# Interface Mutations in a Minibinder Against AhpD

The target is the alkyl hydroperoxide reductase AhpD from *Azorhizobium caulinodans*.

Target sequence: MSIEALKTQLPAFAKDVKLNLSALPREDSLTEQQLYGLLVACGYTTRNGTVAQALEAEAAPHLSPAALDAAKAAASIMAMNNVYYRFTHLASNKAYETLPAKLRMSVIGNPGVDKVDFELWSLAVSAMNGCGRCIDAHEAVLREAGLSEAQIQTAVRVGAIIASAAVALEAAGAGFPEAAE

Starting binder sequence: GMERVMRTISQYFKNQGSQYPDDDSNDDDFTITYTFIGGGVVIVKVTPTEFSVTYKDITDEEKELVEKLYKRLKEVVKEIRQ

Predicted complex (target, then binder):
């Protein structure tokens, strides 16, 4: 169990993180693809290889190859968009809003899976990376598609828990392989 | 021509997404695909004789923007063709 492997690496100061990790597989407000795609997308968004590998291993039995690829695409394309659209939002000079961005992001329009699921993963990633413009864009699509505020909140909570696990592992020194003595 | 259309699209859609011309586009015959951050797609096609704006999977708010853009682009395309 790959979530369990993460938990065994977390010391006593991370008791709440361990409890929150245990709650992830029990989440019942999302579909299987939605939940396990979140684990993959949010795991890679931490930039912690141990977390990303553990969560992908946990998720892989529950995802088609297309869904696994799409969750990774959500993490990667939002890494780009969360930088760019946070810049245009935060810059006092609003001329940047009217200049063509010239970024290719066609995967968002055709992700190879249910677009609602891709949007949910992209929302959580955007929350983790702190892009308010991207959060609002994804949230609007999800609400129009009929997801409840509680379901959307849940996706962000999953991302928040995963972010905390990455920080706890780094603080404990468990995030990287050590050379054998 | 094509650059003026792309600029007009950016003026209306602002920081809500990004656009790129199709590979076969030139200044007289072009197709521009705009993708909103939320995944909606707008396709603008301009030829010497045709002008169309089509869309897929856009929100109600985005649709209002597309309708305003369409009206403005009709004027821009008419000017380009003169």
């Amino acid at each position: 169990m790959s979530i369990e492997a993460l938990k065994t690496q977390l010391p006593a100061f991370a008791k709440d993180v361990k409890l929150n990790l245990s709650a992830l597989p029990r989440e019942d407000s999302l579909t299987e693809q939605q939940l396990y795609g979140l684990l993959v997308a949010c795991g890679y968004t931490t930039r912690n290889g141990t977390v990303a590998q553990a969560l992908e291993a946990e998720a892989a039995p529950h995802l088609s190859p297309a869904a696994l690829d799409a969750a990774k695409a959500a993490a990667s394309i939002m890494a780009m968009n969360n930088v760019y659209y946070r810049f245009t939002h935060l810059a006092s000079n609003k001329a940047y809003e009217t200049l063509p961005a010239k970024l290719r992001m066609s995967v968002i329009g055709n992700p190879g899976v249910d677009k609602v699921d891709f949007e949910l993963w992209s929302l959580a990633v955007s929350a983790m990376n702190g892009c308010g413009r991207c959060i609002d864009a994804h949230e609007a699509v999800l609400r129009e598609a009929g997801l409840s505020e509680a379901q959307i909140q849940t996706a962000v909570r999953v991302g928040a828990i995963i972010a905390s696990a990455a920080v706890a592992l780094e603080a404990a020194g468990a995030g990287f392989p050590e050379a054998a003595e | 021509g094509m650059e003026r259309v792309m600029r007009t699209i950016s003026q209306y859609f602002k920081n809500q997404g990004s656009q790129y011309p199709d590979d076969d586009s030139n200044d007289d015959d072009f197709t521009i695909t705009y993708t909103f951050i939320g995944g909606g797609v707008v396709i603008v096609k301009v030829t010497p004789t045709e002008f169309s704006v089509t869309y897929k999977d856009i929100t109600d708010e985005e649709k209002e923007l597309v309708e305003k853009l369409y009206k403005r682009l009709k004027e821009v395309v008419k000017e380009i063709r003169q």

All structures and binding outcomes described here are computed predictions, and none rests on an experiment.

## 1. S18W and T59S

In the starting binder, the first parent, strand residue S18 hydrogen-bonds to the backbone of target K102 and L103, while loop residue T59 touches target E144. The likely effect of S18W with T59S is that binding gets much weaker. The variant cannot be placed reliably, but tryptophan is plausibly too large for the serine's niche.

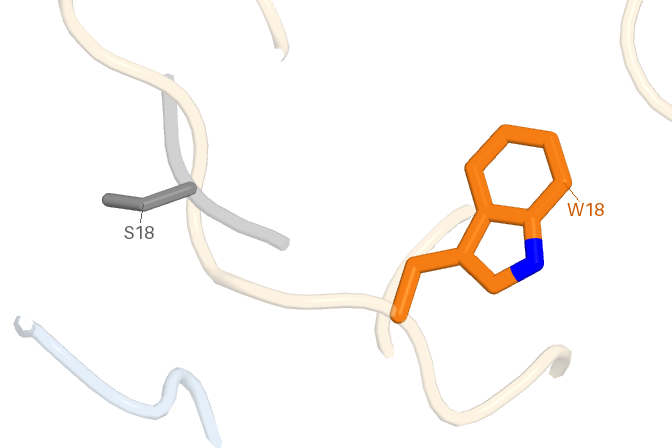
S18W, with the old binder laid onto the new pose, the old side chain gray and the new orange; target residues, otherwise blue, are too distant to draw. Dashes in these pictures mark polar contacts in a single prediction; the text counts only contacts that most of the models share.

## 2. Q16R, Q19P and Y20F

Binder loop residue Q16 has no steady partner. On the first strand, Q19 grazes target P100 and K102, and Y20 rests on target K102 and R104. These mutations together are a probable large improvement, and the variant becomes the parent.

P19 settles against target P100, F20 adds target L103, and binder E3 gains a salt bridge to target K102. Closer packing along this target loop may outweigh the repulsion between R16 and target R133, although no mutation is tested alone.

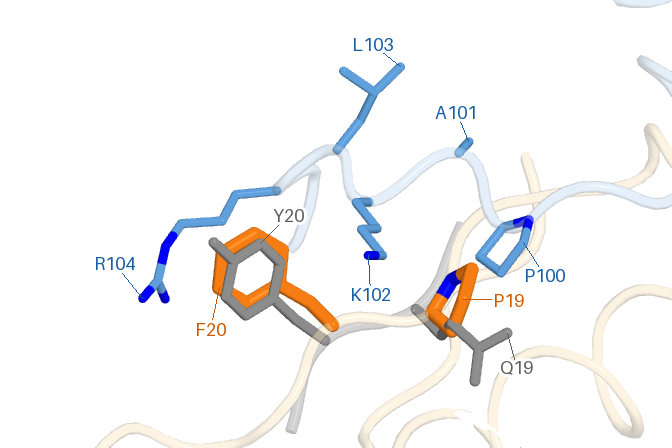
Y20F and Q19P beside target residues P100 to R104.

## 3. K14G and D60K

Binder loop residue K14 lies against target E97. D60, in the second helix, hydrogen-bonds through its backbone to the similarly charged target E144. With K14G and D60K in place, predicted binding rises slightly, and both are carried forward. G14 only brushes the target, while K60 keeps the backbone bond. Relief of charge repulsion could explain the small gain.

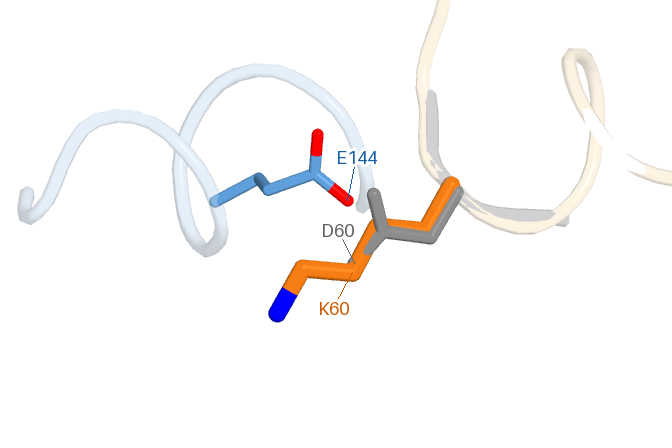
D60K beside target E144.

## 4. N15H and G17I

Binder loop residue N15 hydrogen-bonds to target E97 and R133, and the backbone of G17, on the first strand, bonds to target Y85. Introducing N15H and G17I gives a steep decline in predicted binding. No trustworthy arrangement of the complex emerges, and either larger side chain could be disrupting these close contacts.

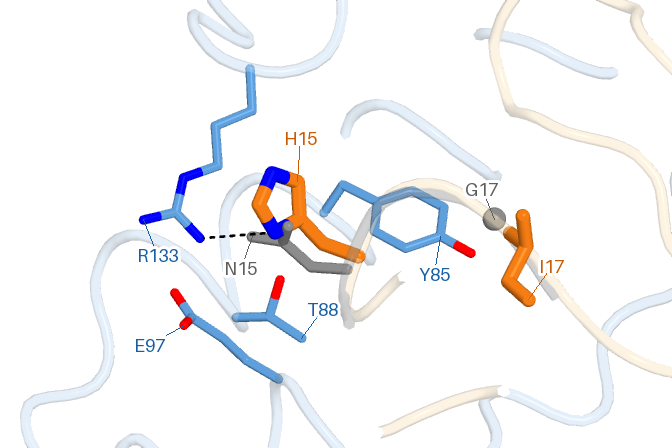
N15H and G17I with target Y85, T88, E97 and R133.

## 5. G17L

This variant changes only the binder glycine whose backbone bonds to target Y85. The likely effect of G17L is much weaker binding. The model offers no dependable contacts to inspect. Together with the isoleucine variant, the result suggests that position 17 lacks room for a bulky side chain or needs a backbone shape that glycine adopts easily.

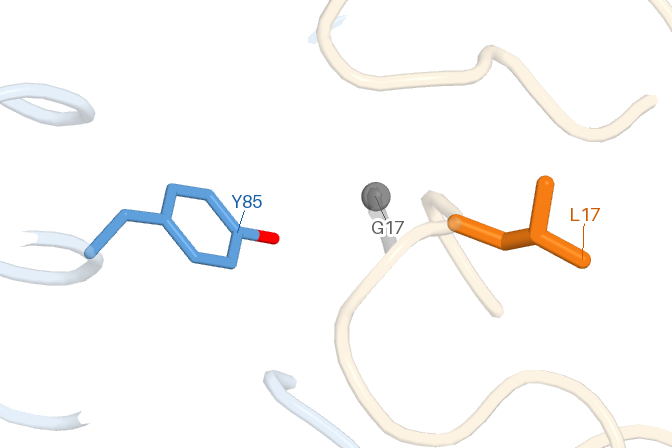
G17L beside target Y85.

## 6. N15S, R16D and S18L

In the parent, N15 bonds to target E97 and R133, R16 sits near that same arginine, and S18 nestles against target L103 and M105. The combination is a probable severe impairment. The binder's placement becomes uncertain. Aspartate should in principle suit target R133, so disturbed hydrogen bonding at binder positions 15 and 18 seems the likelier cause.

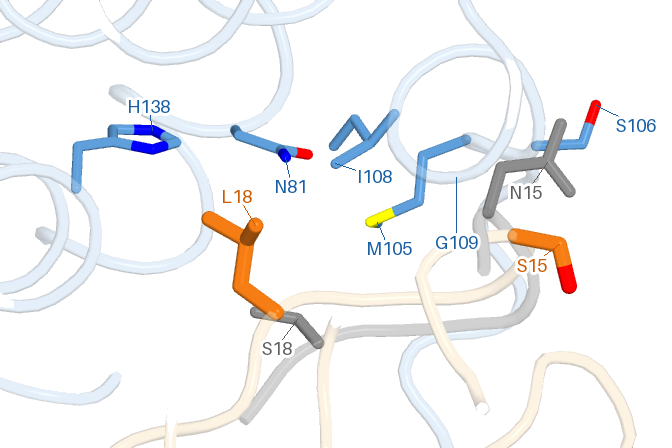
S18L and N15S, with the old binder laid onto the new pose, near target N81, M105, I108 and H138.

## 7. T59I

Binder T59, in the loop before the second helix, touches only target E144. With T59I in place, modelled binding rises, and this variant becomes the parent. Isoleucine keeps that contact and extends to A140 and V141 on the same target helix. The larger, nonpolar side chain probably covers a hydrophobic patch that threonine leaves open.

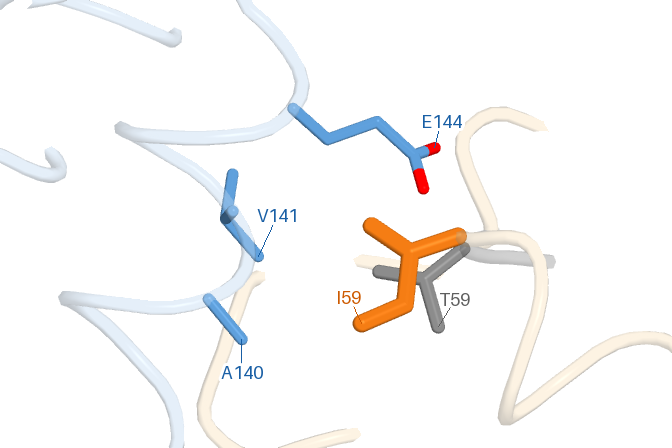
T59I with target A140, V141 and E144.

## 8. G14K, N15G and F20Y

Binder G14 skims target E97, N15 packs against and bonds to target E97 and R133, and F20 lies along target K102 to R104. Introducing these three mutations brings a decline in predicted binding.

K14 touches target T98, Y20 keeps the phenylalanine's partners, and I59 slips off target A140. G15 preserves the backbone hydrogen bonds but loses the asparagine's side-chain contacts, a plausible source of the decline.

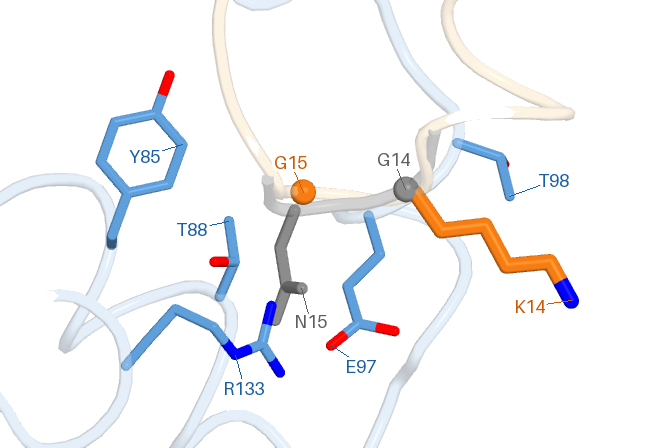
N15G and G14K with target Y85, E97, T98 and R133.

## 9. G14K and F20Y

Here binder N15 stays, while G14, near target E97, and F20, along target K102 to R104, change as before. The likely effect is that binding gets neither stronger nor weaker, and the parent is retained.

K14 leans on target E97, Y20 holds the ring's contacts, and I59 again leaves target A140. Since this variant differs from the preceding one only at position 15, that decline points to N15G. The tolerance of tyrosine also suggests that Y20F is not the main source of the gain in variant 2.

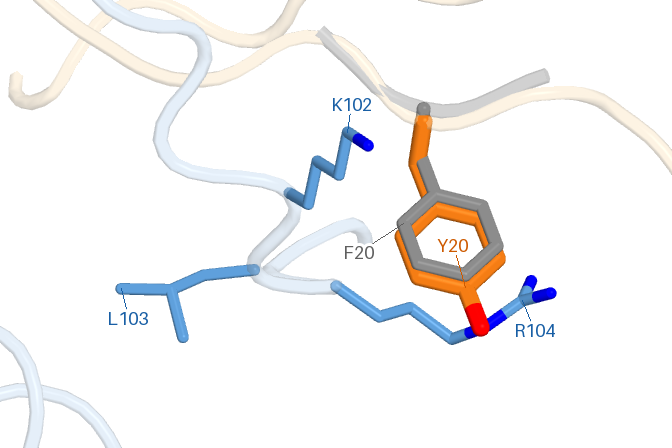
F20Y with target K102, L103 and R104.

## 10. M6S, S10V and P19Y

On the binder's first helix, M6 grazes target P100 and K102. Its helical neighbour S10 and strand residue P19 both pack against target P100. Mutating all three is a probable impairment.

S6 has no lasting contact, V10 shifts to target T98 and L99, and Y19 scarcely reaches target P100. Binder E3 and S18 also lose their bonds to target K102. A looser fit around the target proline may unsettle the adjoining contacts.

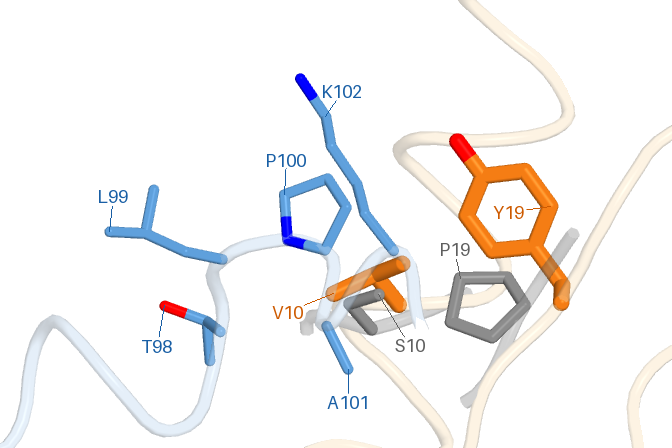
S10V and P19Y with target residues T98 to K102.

## 11. E3Q, N15R and I37T

Binder E3, in the first helix, pairs with target K102, and N15 bonds to target E97 and R133. Loop residue I37 sits among target Y85, C134, A137 and H138. With these mutations in place, predicted binding falls sharply.

Q3 loses the salt bridge, R15 brings positive charge close to target R133, and T37 retains only target Y85. Lost hydrophobic packing and poorer charge pairing could both contribute.

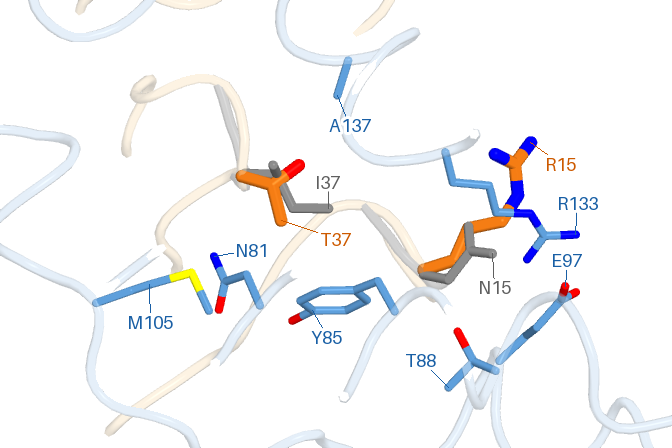
I37T and N15R with target Y85, E97, M105, R133 and A137.

## 12. R7E, G14K and F20Y

Binder R7, on the first helix, lightly touches target T98 and P100, and its charge reversal joins the pair from variant 9. Introducing all three yields no appreciable shift in predicted binding, so the parent stands. E7 rests on target P100, K14 meets target E97, and Y20 keeps the ring's partners. Charge at position 7 appears to matter little.

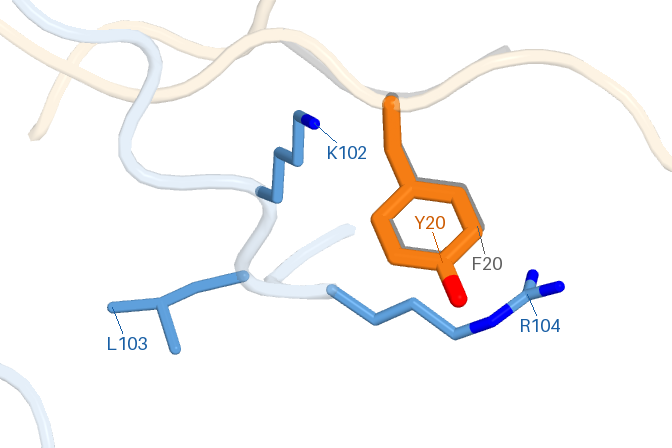
F20Y alongside target K102, L103 and R104.

## 13. S18V and I37Q

Binder S18 bonds to the target backbone at K102 and L103, while I37 packs among target Y85, C134, A137 and H138. The likely effect of these mutations is far weaker binding.

With no reliable model of the complex, the explanation rests on chemistry: valine lacks serine's hydroxyl, and glutamine puts a polar amide into a largely nonpolar site. Every replacement of S18 accompanies a large predicted loss, though always alongside other mutations.

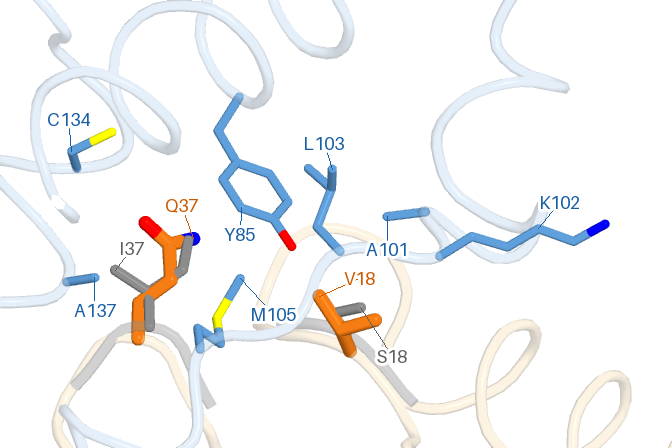
I37Q and S18V with target Y85, K102, L103, M105, C134 and A137.

## 14. R7F, N15R and I59N

In the parent, R7 brushes target T98 and P100, N15 engages target E97 and R133, and I59 covers target A140, V141 and E144. This set is a probable impairment.

F7 remains peripheral. R15 gains a salt bridge to target E97 and a hydrogen bond to target H89, but sits near the positive target R133. N59 loses steady contact with the target helix. That loss fits the value of isoleucine in variant 7, although it may not act alone.

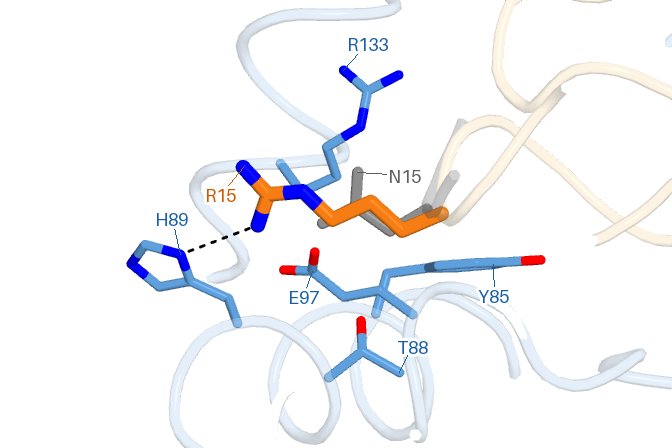
N15R with target Y85, T88, H89, E97 and R133.

## 15. F20D

The ring of binder F20 lies across target K102, L103 and R104. With F20D in place, computed binding falls steeply. Aspartate forms a salt bridge with target R104, but the ring's packing disappears, and binder E3 and S10 lose their hold on target K102 and P100, respectively. A charge pair apparently cannot replace the broad surface that either phenylalanine or tyrosine provides.

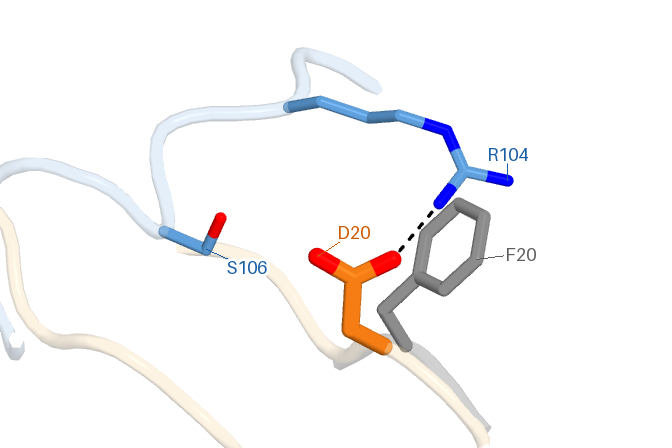
F20D, with the old binder laid onto the new pose, near target R104 and S106.

## 16. P19L, F20Y and R81Q

Binder P19 rests on target P100 and F20 on target K102 to R104, while R81, in the second helix, has no steady target partner. Introducing these mutations produces a decline in expected binding.

L19 makes only glancing contacts, Y20 loses target L103, and Q81 stays unengaged. Because F20Y is tolerated elsewhere, P19L is the likeliest cause, perhaps because proline's rigid ring holds this segment in shape.

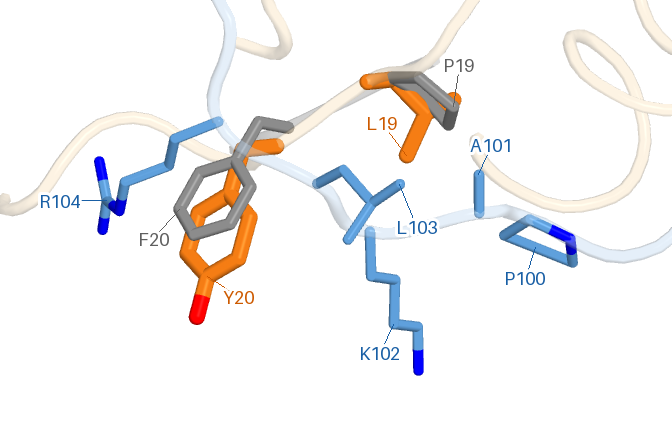
F20Y and P19L with target residues P100 to R104.

## The best design and what the target favors

Variant 7 is the best design overall, with predicted binding far better than that of the start. It carries K14G, Q16R, Q19P, Y20F, T59I and D60K.

Final binder sequence: GMERVMRTISQYFGNRGSPFPDDDSNDDDFTITYTFIGGGVVIVKVTPTEFSVTYKDIIKEEKELVEKLYKRLKEVVKEIRQ

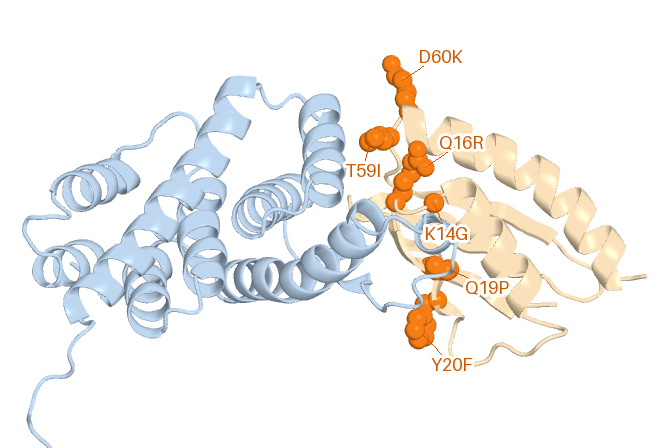
The final complex, with the target pale blue, the binder pale orange and side chains that differ from the start as orange spheres.

The predictions favor a binder whose residues 15 to 20 fit closely against target Y85, R133 and the stretch from E97 to M105. The best-supported preferences are asparagine at 15 for hydrogen bonding and packing, glycine at 17 for close backbone approach, and an aromatic ring at 20. Combined mutations also suggest a small hydrogen-bonding serine at 18 and proline at 19.

Against the target helix spanning C134 to E144, the models favor nonpolar side chains: isoleucine at binder position 59 and, less directly, at 37. Salt bridges from binder E3, D23 and D57 to target K102, R104 and K115, respectively, accompany this packing, while binder positions 7 and 14 appear tolerant. The predictions disfavor bulk at 17 or 18, polar replacements at 37 or 59, and trading the ring at 20 for a negative charge.